The target is a YbjN domain-containing protein from Actinomycetes: MASWGDLAAYVNDTYDVISVQEDEIRILFNFEQFDEDDERTQVIILVREVLDNMHEWVQIASPIGLAANVDLRALLEEVGNSTIACGAAIMGEHVVLRHSLPLVDLDIHEFTDPLALLAGSADRLEETFFGGDAY

The starting design is a helical minibinder of 86 residues: KPKREMKFYQLKAKYVGMMTLPKLIRFLQDLEEYKKAVTENFLEKLKEASGEDREKIIKDYEELMKSNEEVYQKVWDEAQKRKAQQ

Predicted complex (target, then binder):
């Protein structure tokens, strides 16, 4: 994988894409089979980032809840104790898990593993601190 | 969601080399809680199961417990290595 175009093609072929914009792809990440009528997913937002007008990166992000609705210290402590390959930030009104990767010479598992780790962490944190799967 | 959670733990275990000792200890605690929760659910399901459903429930449980033990051992070994170098 070497470019945003390469990543976008892979993502479209591999994941359940919700929307595509110029510098953003949204997917529903799914870990397991679901009951016929029940489906649990995690919203992942992939954002194209460009360093020095040359070097493409992807930010993998997932909103997990409203910042006003959570004990932020407790959440940040949990993130620090239990996650790898991601961190938490407030973006607008939401707490978001995010991680950024350069696209140059990126092996596919160097994208798919951080994506799955972030999605799994986001799902667990959302349930623990927000009691749901709104995202 | 015991199968999804075990997949997540197996993936996470690929990256134990990146974890601090507190994270490794927390991971061990998570694996212990997983084992307790899955075992409790398994015993509940056995009360209501018969025939082929019962055999599948047992087989699924045994596979999950084997996976849990394998991940636990990997995380444990890394934690011990870190303690020995303190």
């Amino acid at each position: 994988m070497a470019s945003w175009g390469d990543l976008a093609a892979y993502v479209n072929d591999t994941y359940d894409v919700i929307s595509v914009q110029e510098d953003e792809i949204r997917i529903l990440f799914n870990f397991e089979q679901f009951d016929e009528d029940d489906e649990r997913t995690q919203v992942i937002i992939l954002v194209r980032e460009v360093l020095d007008n040359m070097h493409e990166w992807v930010q993998i992000a997932s909103p997990i809840g409203l910042a006003a609705n959570v004990d932020l210290r407790a959440l940040l402590e949990e993130v620090g104790n239990s996650t790898i390959a991601c961190g938490a930030a407030i973006m607008g009104e939401h707490v978001v898990l995010r991680h950024s990767l350069p696209l140059v010479d990126l092996d596919i598992h160097e994208f798919t593993d951080p994506l799955a780790l972030l999605a799994g962490s986001a799902d667990r944190l959302e349930e623990t601190f927000f009691g749901g799967d709104a995202y | 969601k015991p199968k999804r959670e075990m997949k997540f733990y197996q993936l996470k275990a690929k990256y134990v080399g990146m974890m601090t000792l507190p994270k490794l200890i927390r991971f061990l605690q998570d694996l212990e809680e997983y084992k307790k929760a899955v075992t409790e659910n398994f015993l509940e399901k056995l009360k209501e199961a018969s025939g082929e459903d019962r055999e599948k429930i047992i087989k699924d449980y045994e596979e999950l417990m084997k996976s849990n033990e394998e991940v636990y051992q990997k995380v444990w070994d890394e934690a011990q290595k870190r303690k020995a170098q303190q």

The site is a mostly helical target surface, with hydrophobic F31, F34, I84, A116 and L117 set among acidic D35, D38, E78, D113 and D123 and basic R40 and R124. The binder lays its first helix across it, while its second helix meets the target around E78 to T83. All structures and changes in binding described here are computed, not measured. Each mutant is compared with the parent, meaning the best design so far.

We begin with Y15→F + R26→K. Binder Y15 lies against target I84 and L117 and hydrogen-bonds to D113, while R26 pairs with target E78. Once both substitutions are introduced, the predicted interaction weakens. F15 keeps the packing and K26 the salt bridge, so the missing hydroxyl bond is the likeliest cost.

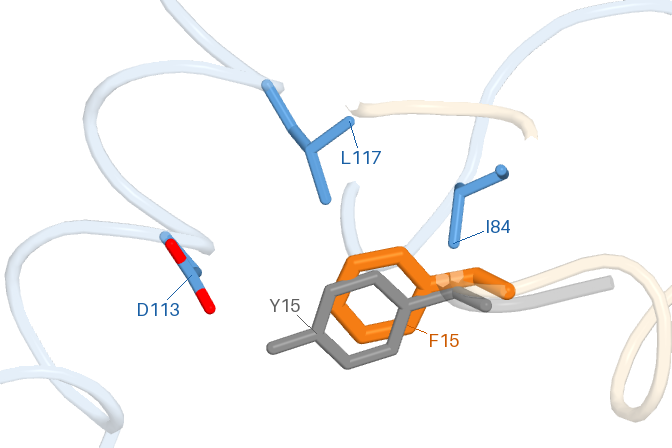
Y15→F, with the old side chain gray, the new one orange and target I84, D113 and L117 blue. Only one of the repeated predictions is pictured each time, with dashes for its possible hydrogen bonds; the discussion ignores those that don't recur across predictions.

Y9→I + R26→T changes a tyrosine hydrogen-bonded to target R124 and the partner of target E78. Computationally, this mutant binds less well than the parent. I9 finds no lasting contact and T26 only grazes target N81, so either lost polar link could be responsible.

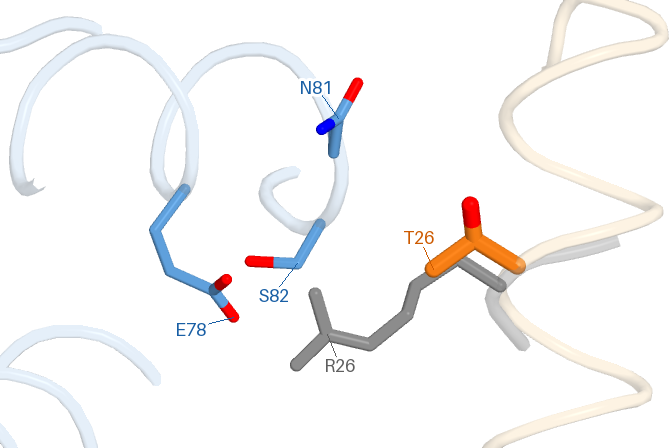
R26→T near target E78, N81 and S82.

In K1→S + K23→Q, the first lysine has no settled partner, while K23 touches target N81 and bonds to the T83 backbone. With these in place, predicted binding is stronger, and this becomes the parent. S1 hydrogen-bonds to target D35, and Q23 to the backbone of both target G80 and T83. Together these apparently outweigh a lost salt bridge between binder D30 and target R124.

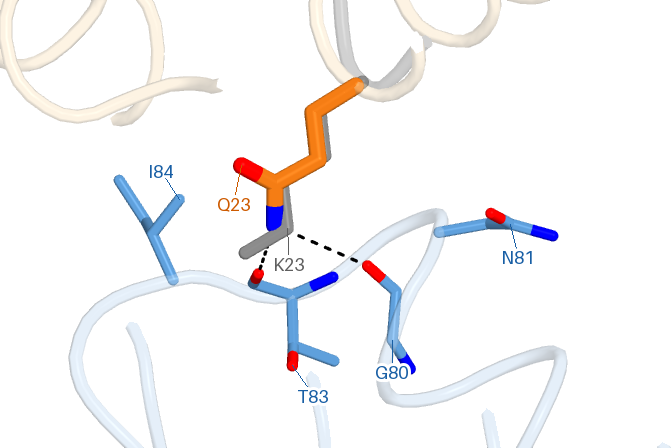
K23→Q beside target G80, N81, T83 and I84.

E5→D + F8→L shortens a side chain making no regular contact and replaces a ring lying on target L117, G120 and R124. Following this, the binder is expected to hold more tightly, and both substitutions carry forward. D5 stays free, L8 meets target F34, and binder S1 and K12 gain packing on target D38 and I84, respectively. The smaller leucine may let the helix seat better.

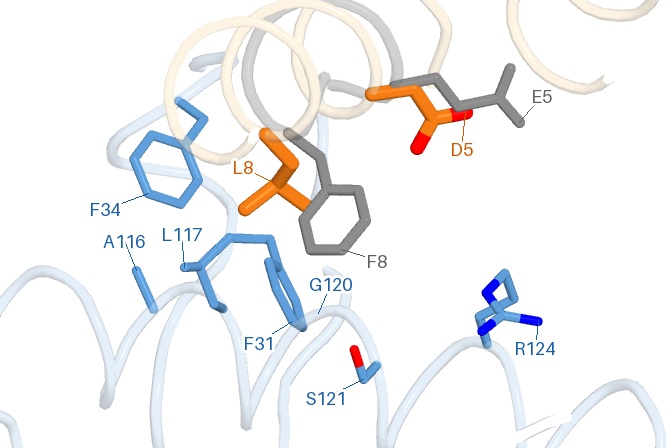
E5→D + F8→L, with target residues including F34, L117, G120 and R124.

R54→K + Y72→F alters two third-helix residues that do not engage the target. Relative to the parent, it is predicted to bind about the same, and it is not kept. The new side chains are also out of contact, which presumably explains the indifference.

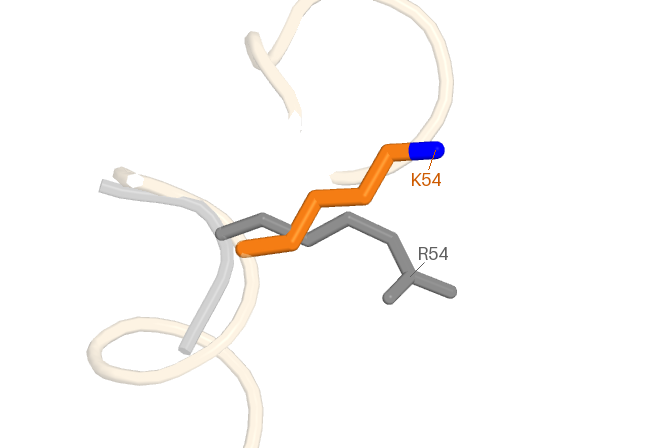
R54→K, with no target residue near enough to draw.

S1→R + K12→V replaces the serine bonded to target D35 and D38, and the lysine that touches target I84 and bonds to the S82 backbone. The computed verdict is strongly detrimental. R1 pairs with target E127 but approaches the positive R40, and V12 rests on target L117 without the backbone bond. Repulsion and lost hydrogen bonds may both contribute.

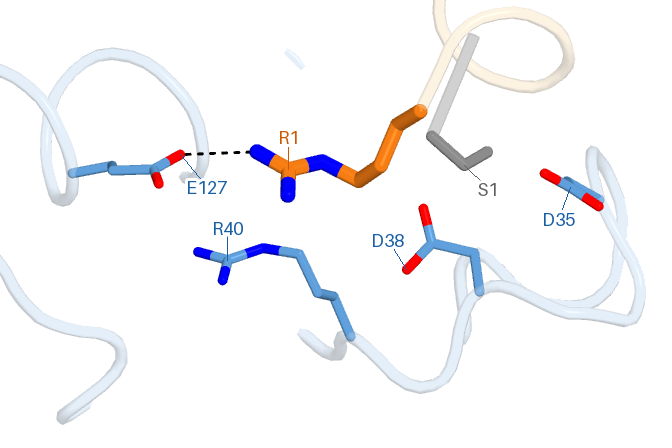
S1→R among target D35, D38, R40 and E127.

L8→F + Y15→R changes the leucine on target F34 and the tyrosine spanning target I84, D113 and L117. Once they are introduced, the modelled interaction weakens sharply. No reliable bound arrangement emerges, so contacts cannot tell us why.

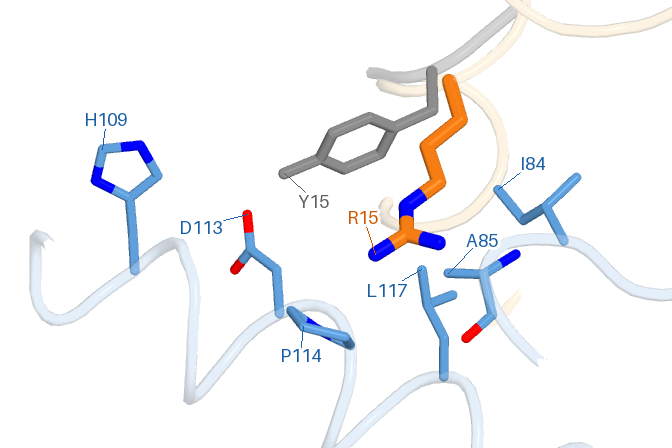
Y15→R laid onto the parent's pose, near target I84, H109, D113 and L117.

In M19→I + Q23→E, the methionine touches target I84 and the glutamine bonds to the target backbone at G80 and T83. Computationally, binding compares unfavorably with the parent's. I19 preserves its contact, but E23 merely leans on target N81. A carboxylate cannot donate hydrogen bonds to backbone carbonyls, which plausibly explains the loss.

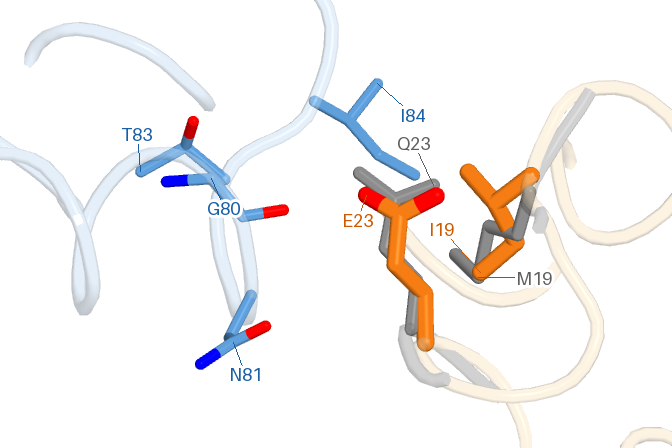
M19→I + Q23→E beside target G80, N81, T83 and I84.

K3→L + L11→F replaces a lysine resting on target D35 and a leucine against target D113 and L117. With both in place, predicted binding is far weaker. The binder's placement is too uncertain to read contacts from, leaving the cause open.

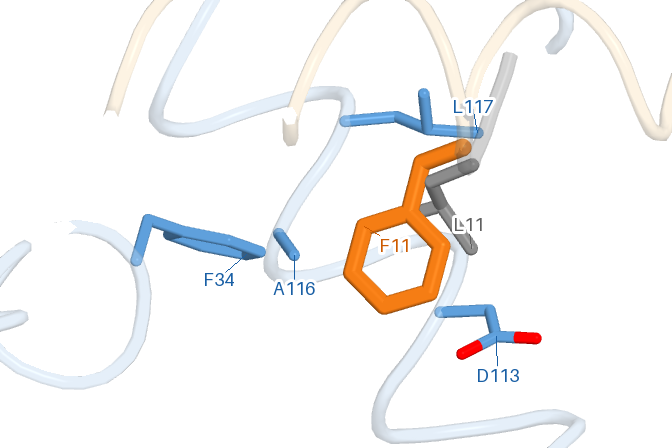
L11→F near target F34, D113, A116 and L117.

Y15→K + R26→S exchanges the residues bonded to target D113 and E78. Following these substitutions, the binder is expected to hold less tightly. K15 retains only target I84, S26 just brushes target N81, and binder Q23 loses its bond to target T83. A positive charge alone seems no guarantee of engaging D113.

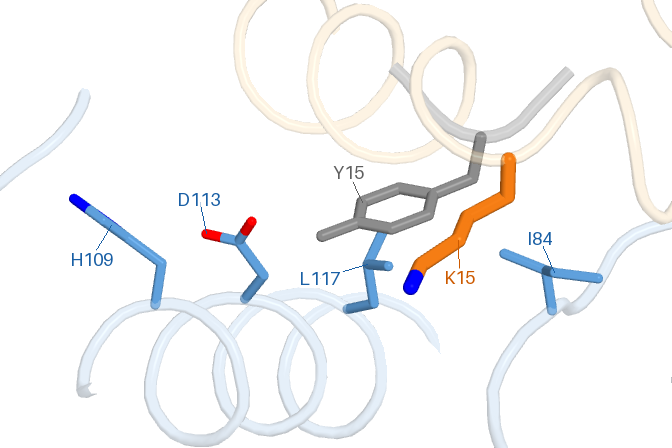
Y15→K with target I84, H109, D113 and L117.

L11→I + S67→G changes the leucine on target D113 and L117, along with a third-helix serine outside the interface. Relative to the parent, it is predicted to bind better, and it takes over as parent. I11 keeps the same partners and G67 has none, while binder L8 gains target A116 and Y15 leaves target L117. Subtle repacking may help, but the contacts do not clearly explain the gain.

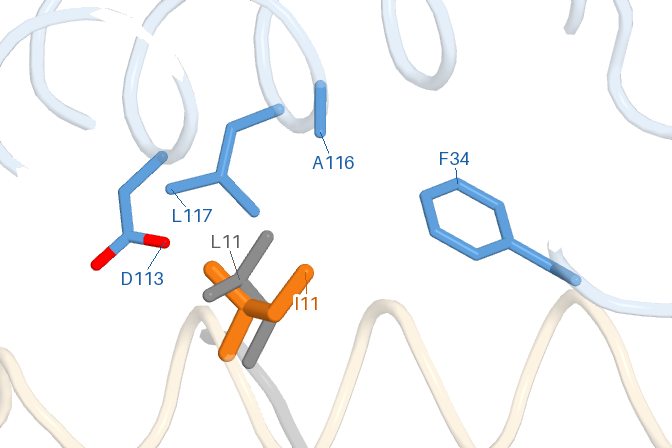
L11→I among target F34, D113, A116 and L117.

K3→L + Q23→R revisits the lysine on target D35 and the glutamine bridging target G80 and T83. The prediction comes out unfavorable. L3 still touches D35, whereas R23 bonds only to G80, suggesting that glutamine fits this stretch of backbone better.

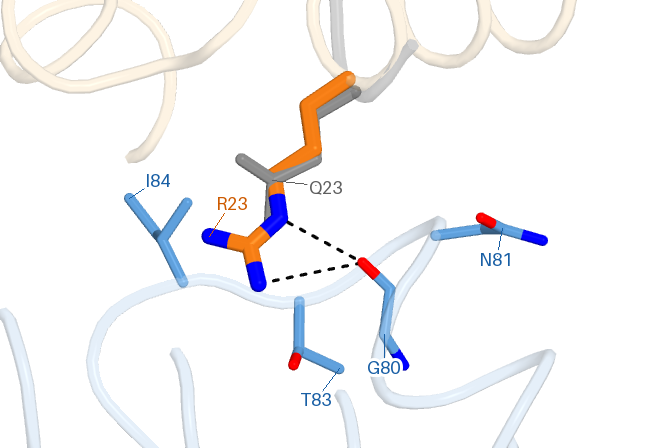
Q23→R beside target G80, N81, T83 and I84.

K12→I + Y15→Q replaces two residues that flank target I84 and hydrogen-bond to target S82 and D113. Once they are exchanged, the computed interaction weakens. I12 settles on target T83 and L117, Q15 has no stable partner, and binder M19 slips from I84 to T83. Uncovering I84 and losing the hydrogen bonds probably both matter.

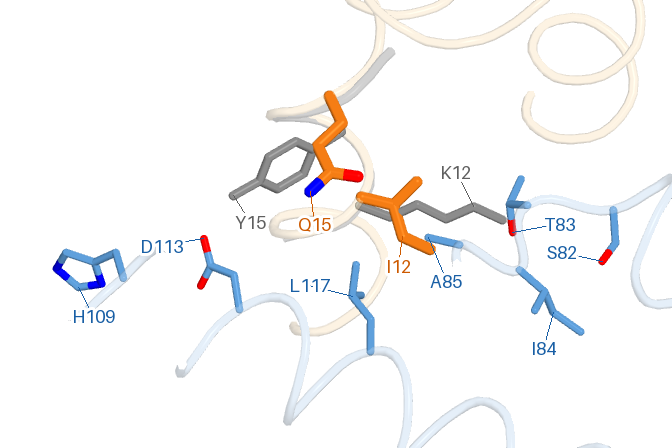
K12→I + Y15→Q, with target residues including S82, T83, I84, D113 and L117.

In L8→F + I11→V, the leucine sits on target F34 and A116, and the isoleucine on target D113 and L117. Computationally, this mutant binds far worse than the parent. V11 keeps its neighbors, but F8 lies on target L117 and G120, and the binder shifts, losing its N-terminal hold on target D35 and D38. The ring may favor a different seating of the helix.

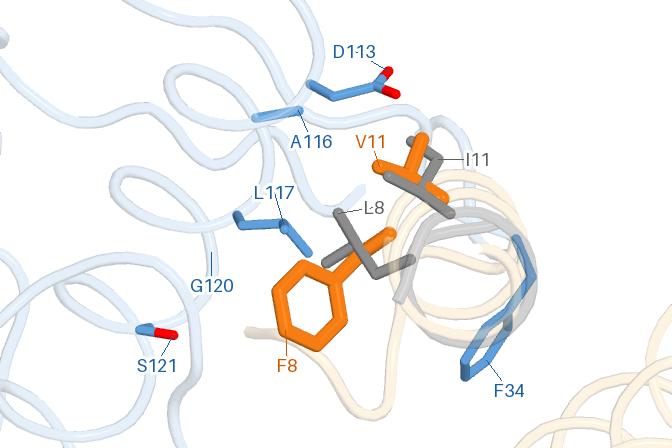
L8→F + I11→V near target F34, D113, L117 and G120.

K14→R + R26→E alters the residues salt-bridged to target D113 and E78. With the pair in place, modelled binding is weaker. R14 maintains its bridge, while E26 faces E78 with the same charge, making the reversal the likelier culprit.

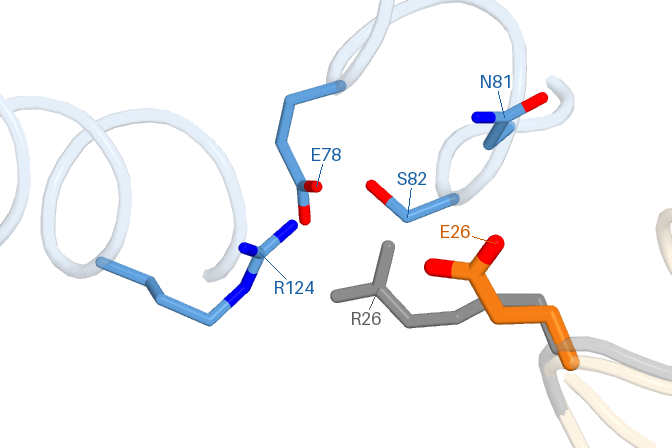
R26→E near target E78, N81, S82 and R124.

R4→I + I11→F replaces an arginine that lies on target F31 and F34 and pairs with D38 and D123, plus the isoleucine on target D113 and L117. Following this, the binder is expected to hold much less tightly. I4 keeps the aromatic neighbors but forms no salt bridges, and F11 reaches target F34 as binder L8 loses it. Lost charge pairing and crowding are both plausible causes.

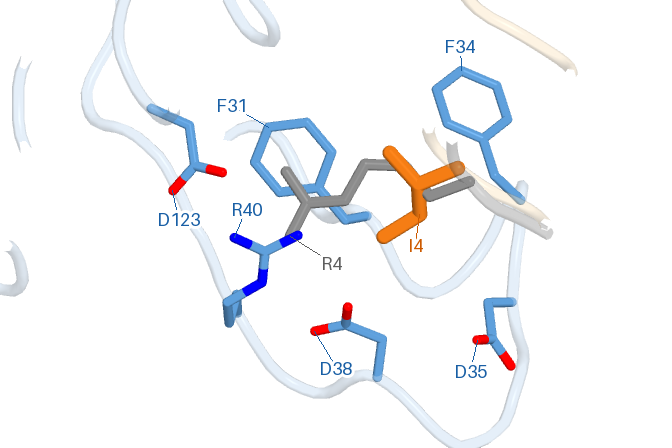
R4→I among target F31, F34, D35, D38, R40 and D123.

R4→Y + K12→F changes that same arginine and the lysine bonded to the target's S82 backbone. Relative to the parent, it is predicted to bind far worse. The binder moves, with Y4 on target G120 and R124, F12 on target I84 and L117, and its N-terminus detached from target D35. The original polar contacts may help keep the helix in register.

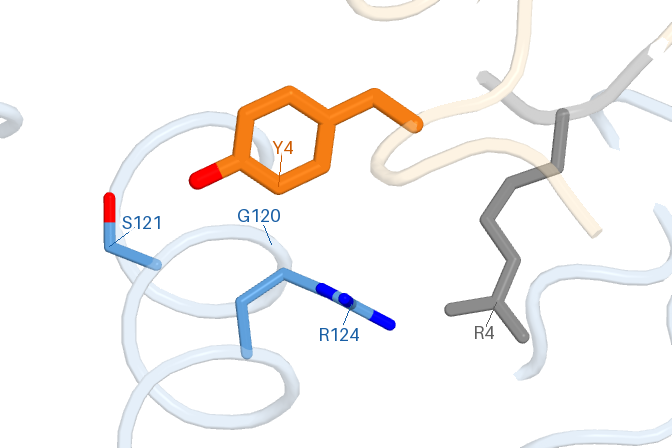
R4→Y near target G120, S121 and R124, with the parent laid onto the new pose.

Y15→R + R26→A replaces the tyrosine on target I84 and D113 and the arginine paired with target E78. The computed effect is detrimental. R15 touches I84 and forms a salt bridge with D113, but A26 scarcely reaches target N81, and binder Q23 releases target T83. The new bridge apparently cannot make up for those losses.

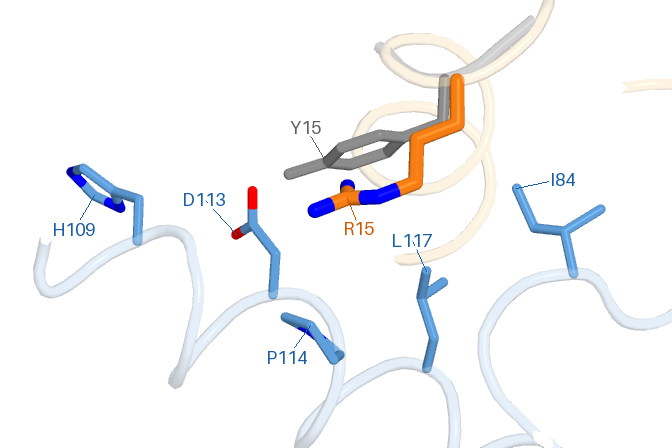
Y15→R beside target I84, H109, D113, P114 and L117.

In I11→L + Y15→L, both original residues touch target D113, the tyrosine with a hydrogen bond. Once the leucines are introduced, the predicted interaction weakens. L11 retains target L117 and L15 target I84, but neither contacts D113, a likely source of the decline.

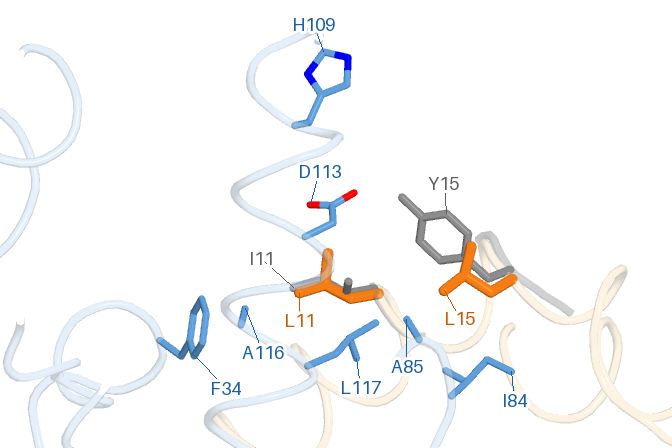
I11→L + Y15→L, with target residues including I84, D113 and L117.

The best design overall carries K1→S + E5→D + F8→L + L11→I + K23→Q + S67→G. It has a confidently modelled interface and is predicted to bind far better than the start.

Its sequence is: SPKRDMKLYQIKAKYVGMMTLPQLIRFLQDLEEYKKAVTENFLEKLKEASGEDREKIIKDYEELMKGNEEVYQKVWDEAQKRKAQQ

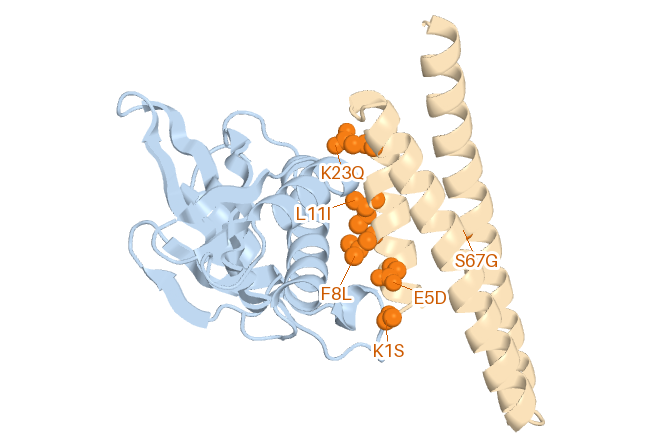
The final complex, with the target pale blue, the binder pale orange and side chains that differ from the start as orange spheres.

Because substitutions come in pairs, preferences at single positions remain inferences. In the middle of the binder's first helix, the predictions favor medium-sized aliphatic side chains: L8 on target F34 and A116, and I11 on target D113 and L117. Around these they favor residues that combine packing with a polar bond. R4 lies on target F31 and F34 while pairing with D38 and D123, and K12 and Y15 cover target I84 while bonding to the S82 backbone and D113.

At the edges, the favored binder has a small hydrogen-bonding S1 for target D35, a hydrophobic residue at 19 for target I84, and the neutral amide of Q23 for the target backbone at G80 and T83. Positive charges at 14 and 26 meet target D113 and E78. The predictions argue against phenylalanine at binder positions 8 or 11, arginine at 1, hydrophobic replacements at 4 or 12, a charge at 23, and giving up either the tyrosine at 15 or the positive charge at 26.